The target is a bacterial DUF1425 domain-containing protein.

Target sequence: MNKGLVLACLLLGLSACAPHTGGIMISSTGEVRVDNGSFHSDVDVSAVTTQAEAGFLRARGTIISKSPKDQRLQYKFTWYDINGATVEDEGVSWKSLKLHGKQQMQVTALSPNATAVRCELYVREAISN

Starting nanobody, numbered sequentially along the chain: QVQLVESGGGLVQAEGSLRLSCLVSGDFSGYLNMGWYRQAPGKQREFVARIEFSGKTYYADSVRGRFTISKDNSKKTLYLQMGSLQPEDTAVYYCRLASFHDYWGQGTQVTVSS

Folding the sequences together gives this model.
């Protein structure tokens, strides 16, 4: 009885190795990277633009579902200064969003400080748990 | 899953040199953005150097001209060649791969004695 419960817990623990999830990156300078073509068949991302706002930069991009089913996604903006150093990116968390089939959603972010000159928008499938 | 293991740290006298290595293991593909960061006692972790998948490199002002970042894709290894080391370079050095996932190594200690 107790041994059966232990085995069930161990079996559940063995399922922890998830495969690498796919993603799309679009930069404010027009660079595009696609890590997984299957993900890209279900999700698209518009060009990322930036606009000056009170000495900071505001980035905008649109995440587009190409699937008829609901999708749970995560996105993140990363920022770089003129020297190519990351700008306060260790404190930036992935944000979750849910897109209903064929829905699209604009996402935005303000640069962490005035030193940022470009950004990258990363979009990936939500990682369970 | 990707894992990063740093090596090559240690104790060195001022003006000395060290080469750090970061072995990348596991399945990774596509876009990789690799870098080194460091954290001195009582300070926040700071950027040291970064190499993009294209080969373009970037350096913090404090290390420019003294440190060289490089990679060997066939060995899945990122390097940091550190020259003209000073006591201010004393820190734990971390390897980072940042892309659709953010991976950090456990760090390797570099101690520069005067």
């Amino acid at each position: 009885m107790n041994k059966g419960l232990v085995l069930a817990c161990l079996l559940l623990g063995l399922s922890a190795c998830a495969p690498h999830t796919g993603g799309i990156m679009i930069s404010s300078t027009g660079e595009v990277r696609v890590d997984n073509g299957s993900f890209h068949s279900d999700v698209d991302v518009s060009a990322v633009t930036t606009q000056a706002e009170a000495g900071f930069l505001r980035a905008r991009g649109t995440i587009i579902s190409k699937s008829p089913k609901d999708q749970r996604l995560q996105y993140k903006f990363t920022w770089y200064d003129i020297n190519g150093a990351t700008v306060e990116d260790e404190g930036v968390s992935w944000k979750s969003l849910k897109l209903h089939g064929k829905q699209q959603m604009q996402v935005t972010a303000l640069s962490p400080n005035a030193t940022a000159v470009r950004c990258e928008l990363y979009v990936r499938e939500a990682i369970s748990n | 899953q990707v894992q990063l293991v740093e090596s090559g740290g240690g104790l060195v006298q001022a003006e000395g040199s060290l080469r750090l290595s970061c072995l990348v293991s596991g399945d990774f593909s596509g876009y990789l953005n690799m870098g080194w960061y460091r954290q001195a006692p009582g300070k926040q972790r700071e950027f040291v150097a970064r190499i993009e998948f294209s080969g373009k490199t970037y350096y913090a002002d404090s290390v420019r001209g003294r440190f060289t970042i490089s990679k060997d894709n066939s060995k899945k290894t990122l390097y940091l060649q550190m020259g003209s080391l000073q006591p201010e370079d004393t820190a734990v050095y971390y390897c980072r791969l940042a892309s659709f996932h953010d991976y950090w190594g456990q760090g390797t200690q570099v101690t520069v004695s005067s």

All structures here are modeled complexes, and every binding outcome is a prediction drawn from them, not a measurement.

What does Tyr31Phe do in the binder's CDR1?

Predicted affinity is about the same, so the starting design remains the template, the running best on which each step builds. Tyr31 has no steady contact, and phenylalanine only grazes target Arg33. Hydrogen bonds from binder Asn33 to target Tyr80 and binder His101 to target Thr21 disappear at little apparent cost.

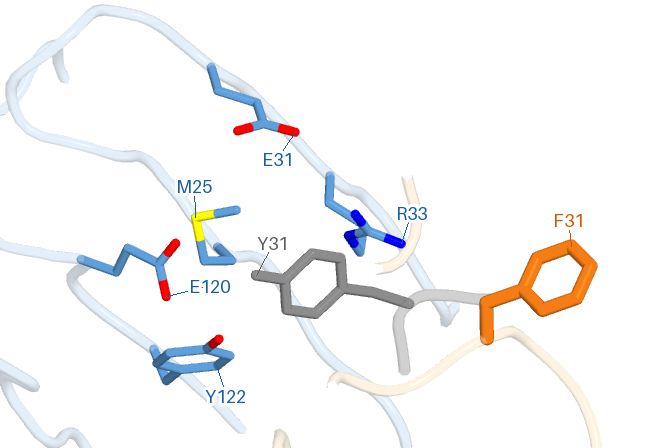
Tyr31Phe near target Met25 and Arg33, with the old side chain gray, the new one orange and target residues blue. Throughout, dashed lines are the polar contacts of just the one model drawn; the text follows the consensus of the predictions, so the two can differ.

What about Asn33Phe in CDR1 with Arg50Met and Tyr58Leu in CDR2?

The calculation strongly disfavors them, and the template stands. Asn33 and Arg50 offer hydrogen bonds to target Tyr80 and the Gly84 backbone, respectively, while Tyr58 rests against target Asn83 and Gly84. The hydrophobic replacements cannot make such bonds, a plausible cause, though the model finds no reliable pose.

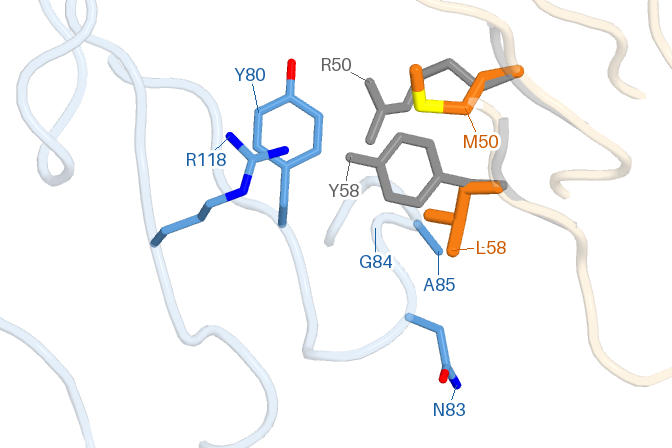
Arg50Met and Tyr58Leu overlaid on the earlier pose, near target Tyr80, Asn83 and Gly84.

How do Ser99Met and Phe100Leu fare in CDR3?

This variant is less likely to bind, by the model, and is dropped. Ser99 only brushes the target, but Phe100 lies against target Gly23, Ile24, Met25, Asp35 and Tyr122. Leucine may cover that surface less well, although the pose is uncertain and either mutation could be responsible.

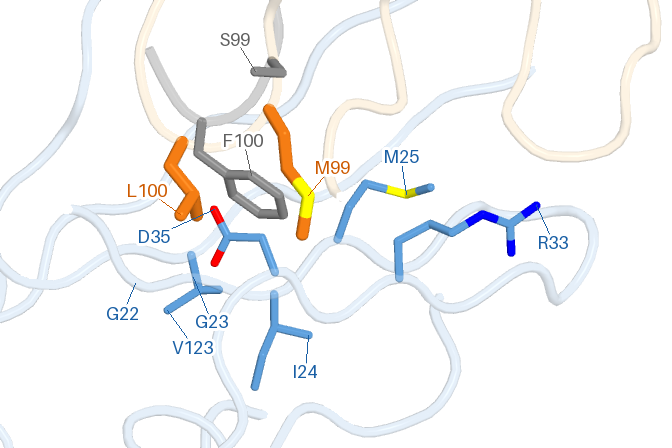
Phe100Leu and Ser99Met near target Gly23, Ile24 and Met25.

Does Gly30Thr in CDR1 make a difference?

The prediction hardly moves, and Gly30 stays. Both residues merely skim target Asp35, so the added side chain seems to find little to do.

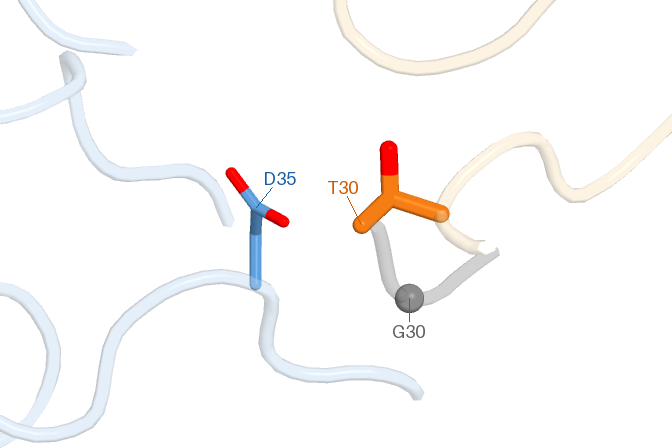
Gly30Thr beside target Asp35.

What happens with Tyr31Ile, Phe53Tyr and Phe100Pro, one in each CDR?

They are predicted to destabilize the complex greatly and are discarded. In the template, Tyr31 has no steady partner and Phe53 leans on target Arg33. Proline removes Phe100's ring and constrains a backbone that hydrogen-bonds to target Arg124. That makes it the chief suspect, though no trustworthy pose emerges to check.

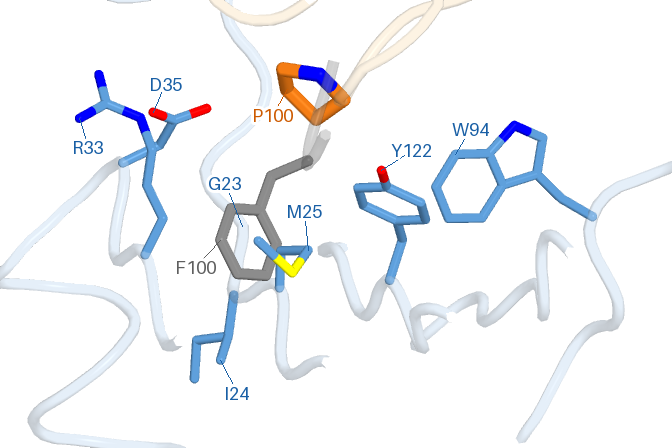
Phe100Pro near target Gly23, Met25 and Tyr122.

And Tyr31Phe and Asn33Asp in CDR1, with Ser99Gly in CDR3?

This design is predicted to bind more tightly and becomes the template. Phe31 now packs against target Arg33, Asp33 gives up the hydrogen bond to target Tyr80, and Gly99 makes only glancing contacts. Tyr31Phe alone was neutral, so the other mutations probably matter. Aspartate may suit the positive charge of target Arg33, but the contacts do not settle this.

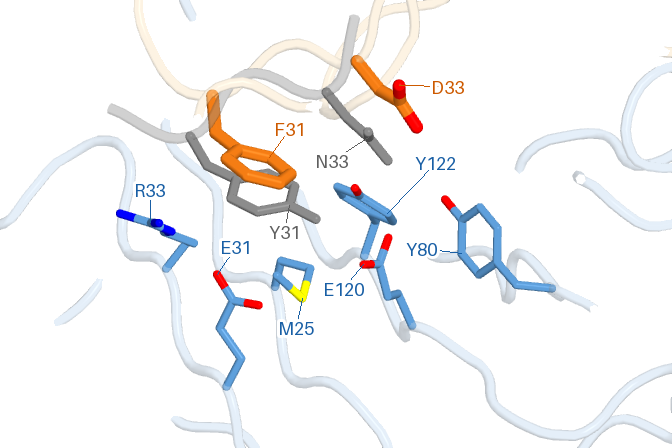
Tyr31Phe and Asn33Asp near target Arg33 and Tyr80.

What does the reversal Phe31Tyr do here?

The calculation has no real preference, so Phe31 is kept. The ring trades target Arg33 for neighboring Val34, apparently an even exchange.

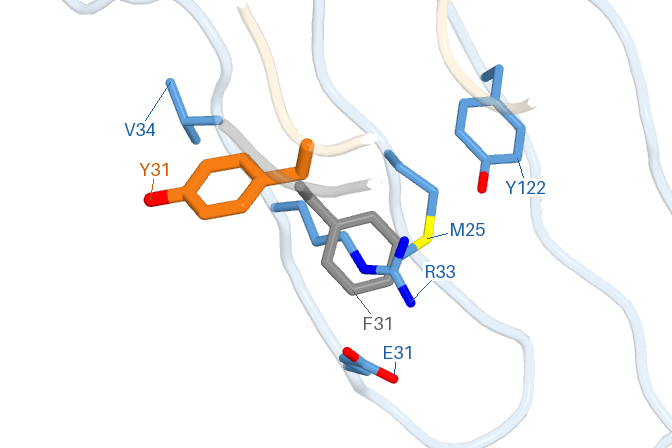
Phe31Tyr near target Arg33 and Val34.

What comes of Phe53Tyr in CDR2 with Ala98Trp in CDR3?

Predicted affinity is much higher, and both mutations enter the template. Ala98 has no steady contact, whereas tryptophan hydrogen-bonds to target Tyr80 and packs against target Thr86, as suits a large ring bearing an NH donor. Neither residue at binder position 53 holds a contact, so Trp98 is the likelier contributor. The pose also shifts, and binder Glu52 loses its salt bridge to target Arg118.

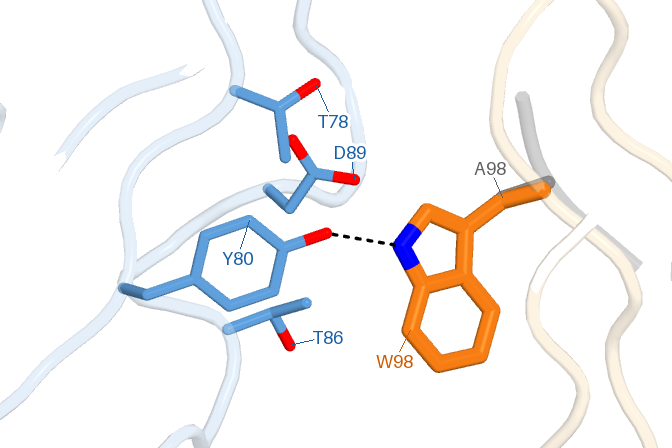
Ala98Trp near target Tyr80 and Thr86.

How does the model treat Tyr58Thr in CDR2 with Arg96Thr in CDR3?

It finds the variant far less likely to bind, and neither mutation is kept. Tyr58 covers target Asn83 and Gly84, and Arg96 forms a salt bridge with target Asp89. Small, neutral threonine probably replaces neither role, and no dependable pose is found.

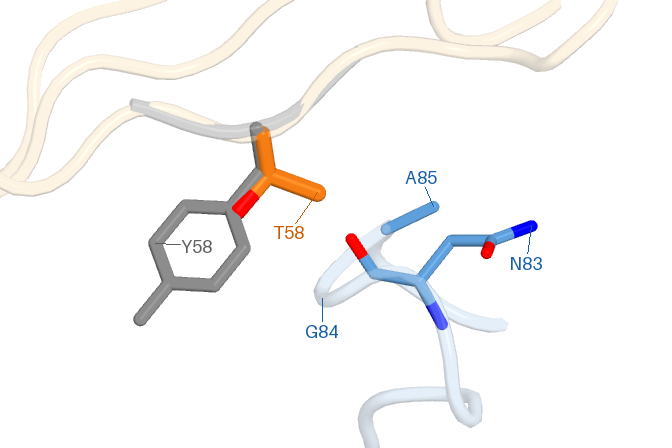
Tyr58Thr overlaid on the earlier pose, near target Asn83 and Gly84.

What about Arg96Gly by itself?

It is predicted to bind far more weakly, with no convincing pose, so Arg96 stays. The salt bridge to target Asp89 appears to outweigh any repulsion from nearby target Lys76, although glycine might also loosen CDR3.

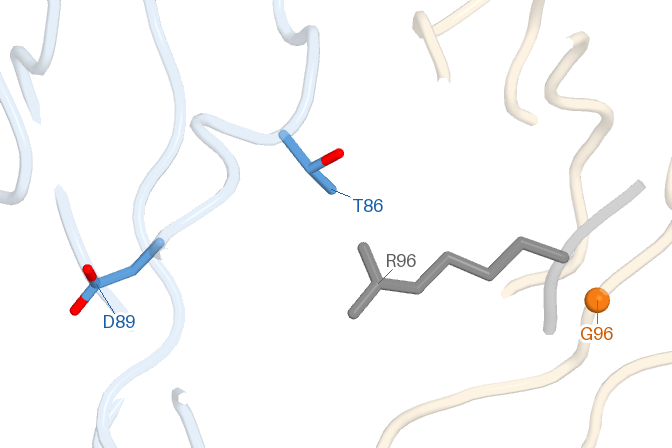
Arg96Gly near target Thr86 and Asp89.

What is the effect of Glu52Thr in CDR2?

The calculation favors it, and it joins the template. Neither residue contacts the target steadily, so the benefit looks indirect. Binder Tyr53 now packs against target Arg33, and binder Arg64 hydrogen-bonds to target Asn83. A smaller, neutral side chain may let the surrounding residues settle closer.

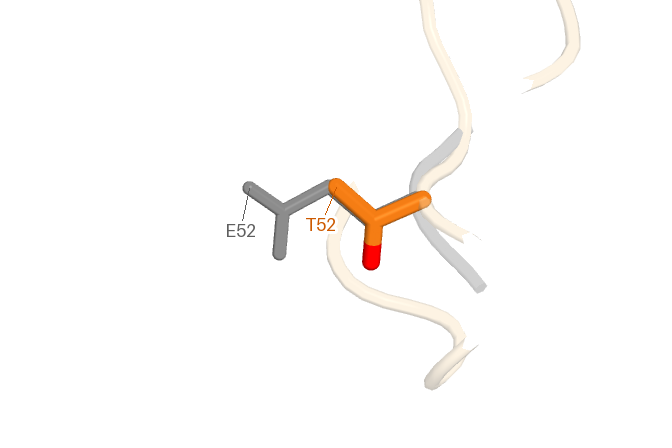
Glu52Thr, with no target residue close enough to be drawn.

Does Tyr53Phe in CDR2 change anything?

Predicted affinity stays roughly level, and Tyr53 is retained. Contact with target Arg33 becomes faint, yet the hydroxyl seems dispensable. This supports the reading that Trp98 supplied the earlier large gain.

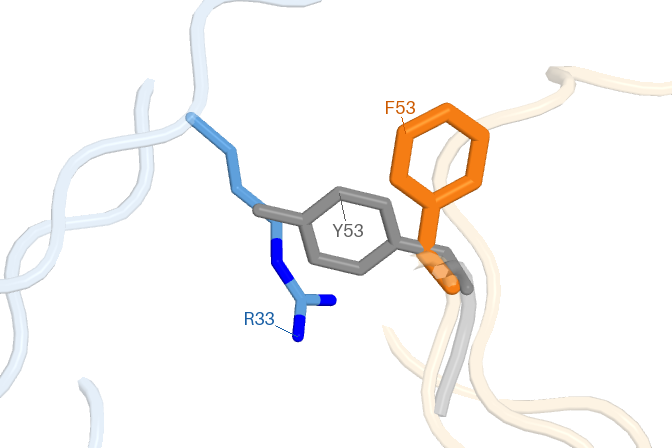
Tyr53Phe beside target Arg33.

What if Tyr53Phe comes with Asp33Tyr in CDR1 and Phe100Val in CDR3?

The trio is predicted to destabilize the complex severely and is set aside. In this template, Asp33 forms a salt bridge with target Arg33, which tyrosine cannot do, and valine is much smaller than Phe100. Since Tyr53Phe alone was neutral, suspicion falls on those two, but the variant's pose is too uncertain to say more.

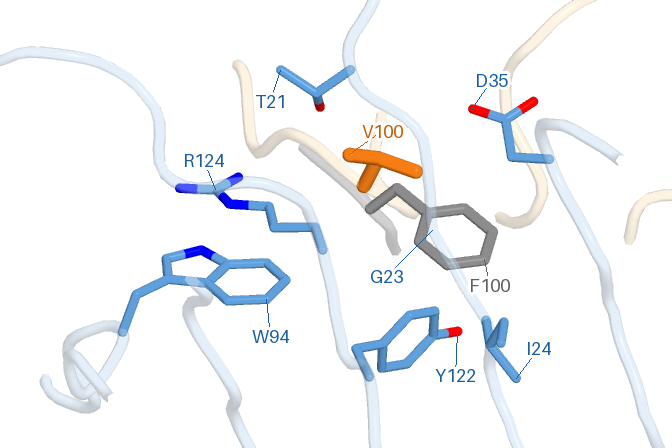
Phe100Val overlaid on the earlier pose, near target Gly23, Ile24 and Tyr122.

How do Ser29Asp in CDR1 and Tyr58Arg in CDR2 turn out?

Predicted affinity is far lower, leaving the template unchanged. Ser29 hydrogen-bonds to target Asp35, and aspartate replaces that bond with a pairing of negative charges. Arg58 still touches target Gly84 but loses Asn83. Repulsion and reduced packing may both contribute.

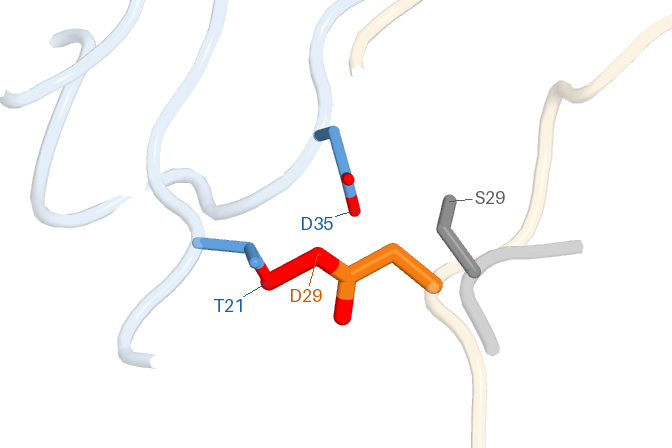
Ser29Asp near target Thr21 and Asp35.

And Ser29Arg, Tyr53Arg and Phe100Leu, across the three CDRs?

This combination is disfavored by the calculation and is not carried forward. Arg29 gains a salt bridge to target Asp35, but Arg53 brings positive charge beside target Arg33. Leu100 keeps target Gly23, Tyr122 and the backbone bond to Arg124, while losing Ile24, Met25, Arg33 and Asp35. Binder Arg50 also loses a salt bridge to target Glu120. The losses seem to outweigh the gains.

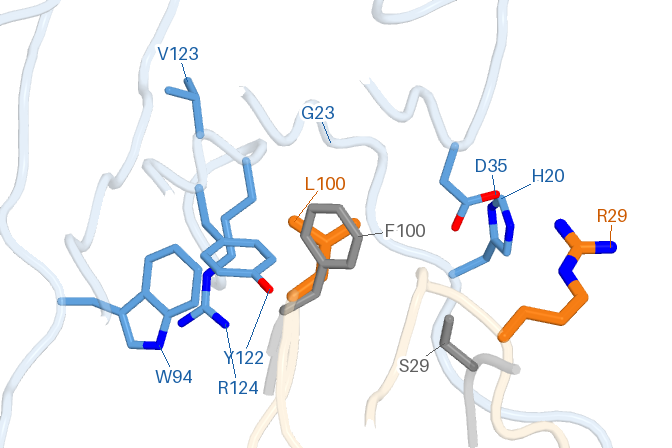
Phe100Leu and Ser29Arg near target Gly23, Asp35 and Tyr122.

What follows from Asp33Val in CDR1 with His101Tyr in CDR3?

The variant is predicted to bind much more weakly, so the template holds. Valine forfeits the salt bridge to target Arg33, while Tyr101 turns a light touch on target Ile127 into packing. The pose shifts, separating binder Arg50 from target Glu120 and binder Phe100 from target Arg33. The lost charge pairs are a plausible cause, though neither mutation is tested alone.

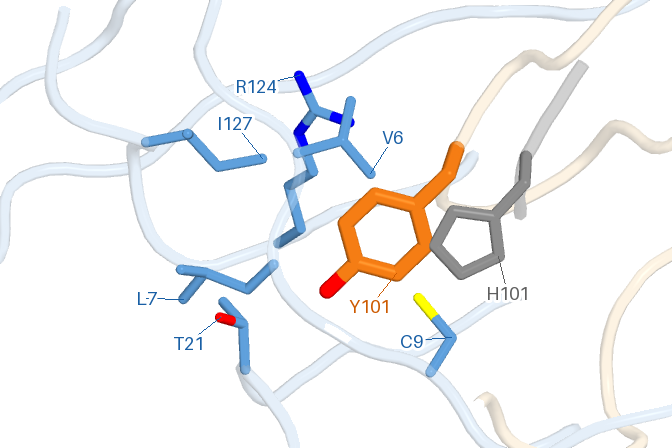
His101Tyr near target Thr21, Arg124 and Ile127.

How does Phe31Tyr in CDR1 fare on this template?

The model sees little difference, and Phe31 remains. Both residues pack against target Asp35 and hydrogen-bond through their backbone to target Arg33. Tyrosine loses the packing on that arginine, and binder Arg64 lets go of target Asn83, with little apparent effect.

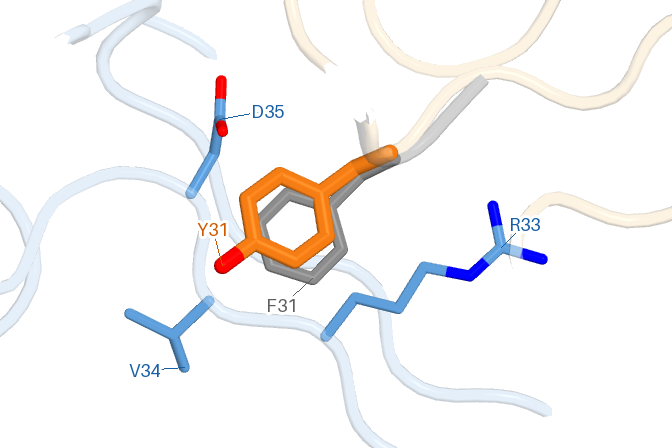
Phe31Tyr near target Arg33, Val34 and Asp35.

Which design comes out best overall?

It is the template carrying Tyr31Phe, Asn33Asp, Glu52Thr, Phe53Tyr, Ala98Trp and Ser99Gly. Its modeled interface is confident, and it is predicted to bind far more tightly than the start.

Final sequence: QVQLVESGGGLVQAEGSLRLSCLVSGDFSGFLDMGWYRQAPGKQREFVARITYSGKTYYADSVRGRFTISKDNSKKTLYLQMGSLQPEDTAVYYCRLWGFHDYWGQGTQVTVSS

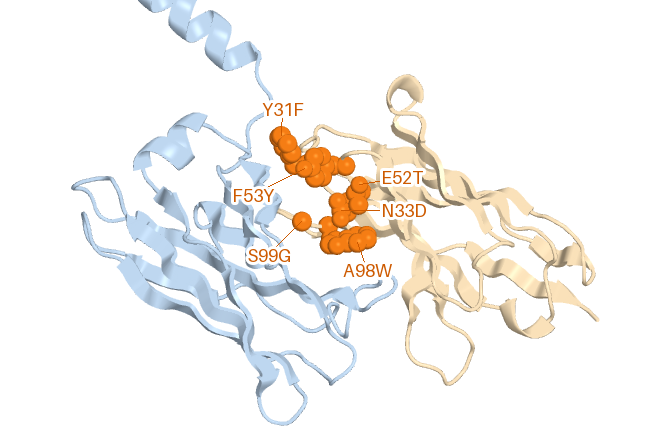
The final complex, with the target pale blue, the binder pale orange and side chains that differ from the start as orange spheres.

What does this target want from a binder?

The predictions favor a CDR3 with arginine at 96 for target Asp89, tryptophan at 98 for target Tyr80 and Thr86, and phenylalanine at 100 across target Gly23 to Met25 and Tyr122. Elsewhere, they favor aspartate at binder position 33 opposite target Arg33, serine at 29 beside target Asp35, threonine at 52, and Arg50 and Tyr58 against the target loop around Gly84. Either phenylalanine or tyrosine serves at 31 and 53. Framework Tyr37, Arg45, Phe47 and Trp104, never varied, contact target Ala85, Thr86 and Glu90.

The calculations argue most directly against removing Arg96. They also discourage smaller residues at 100, replacing Tyr58, hydrophobic residues at 33, an acid at 29 and arginine at 53, though these warnings all come from mutations tested in combination.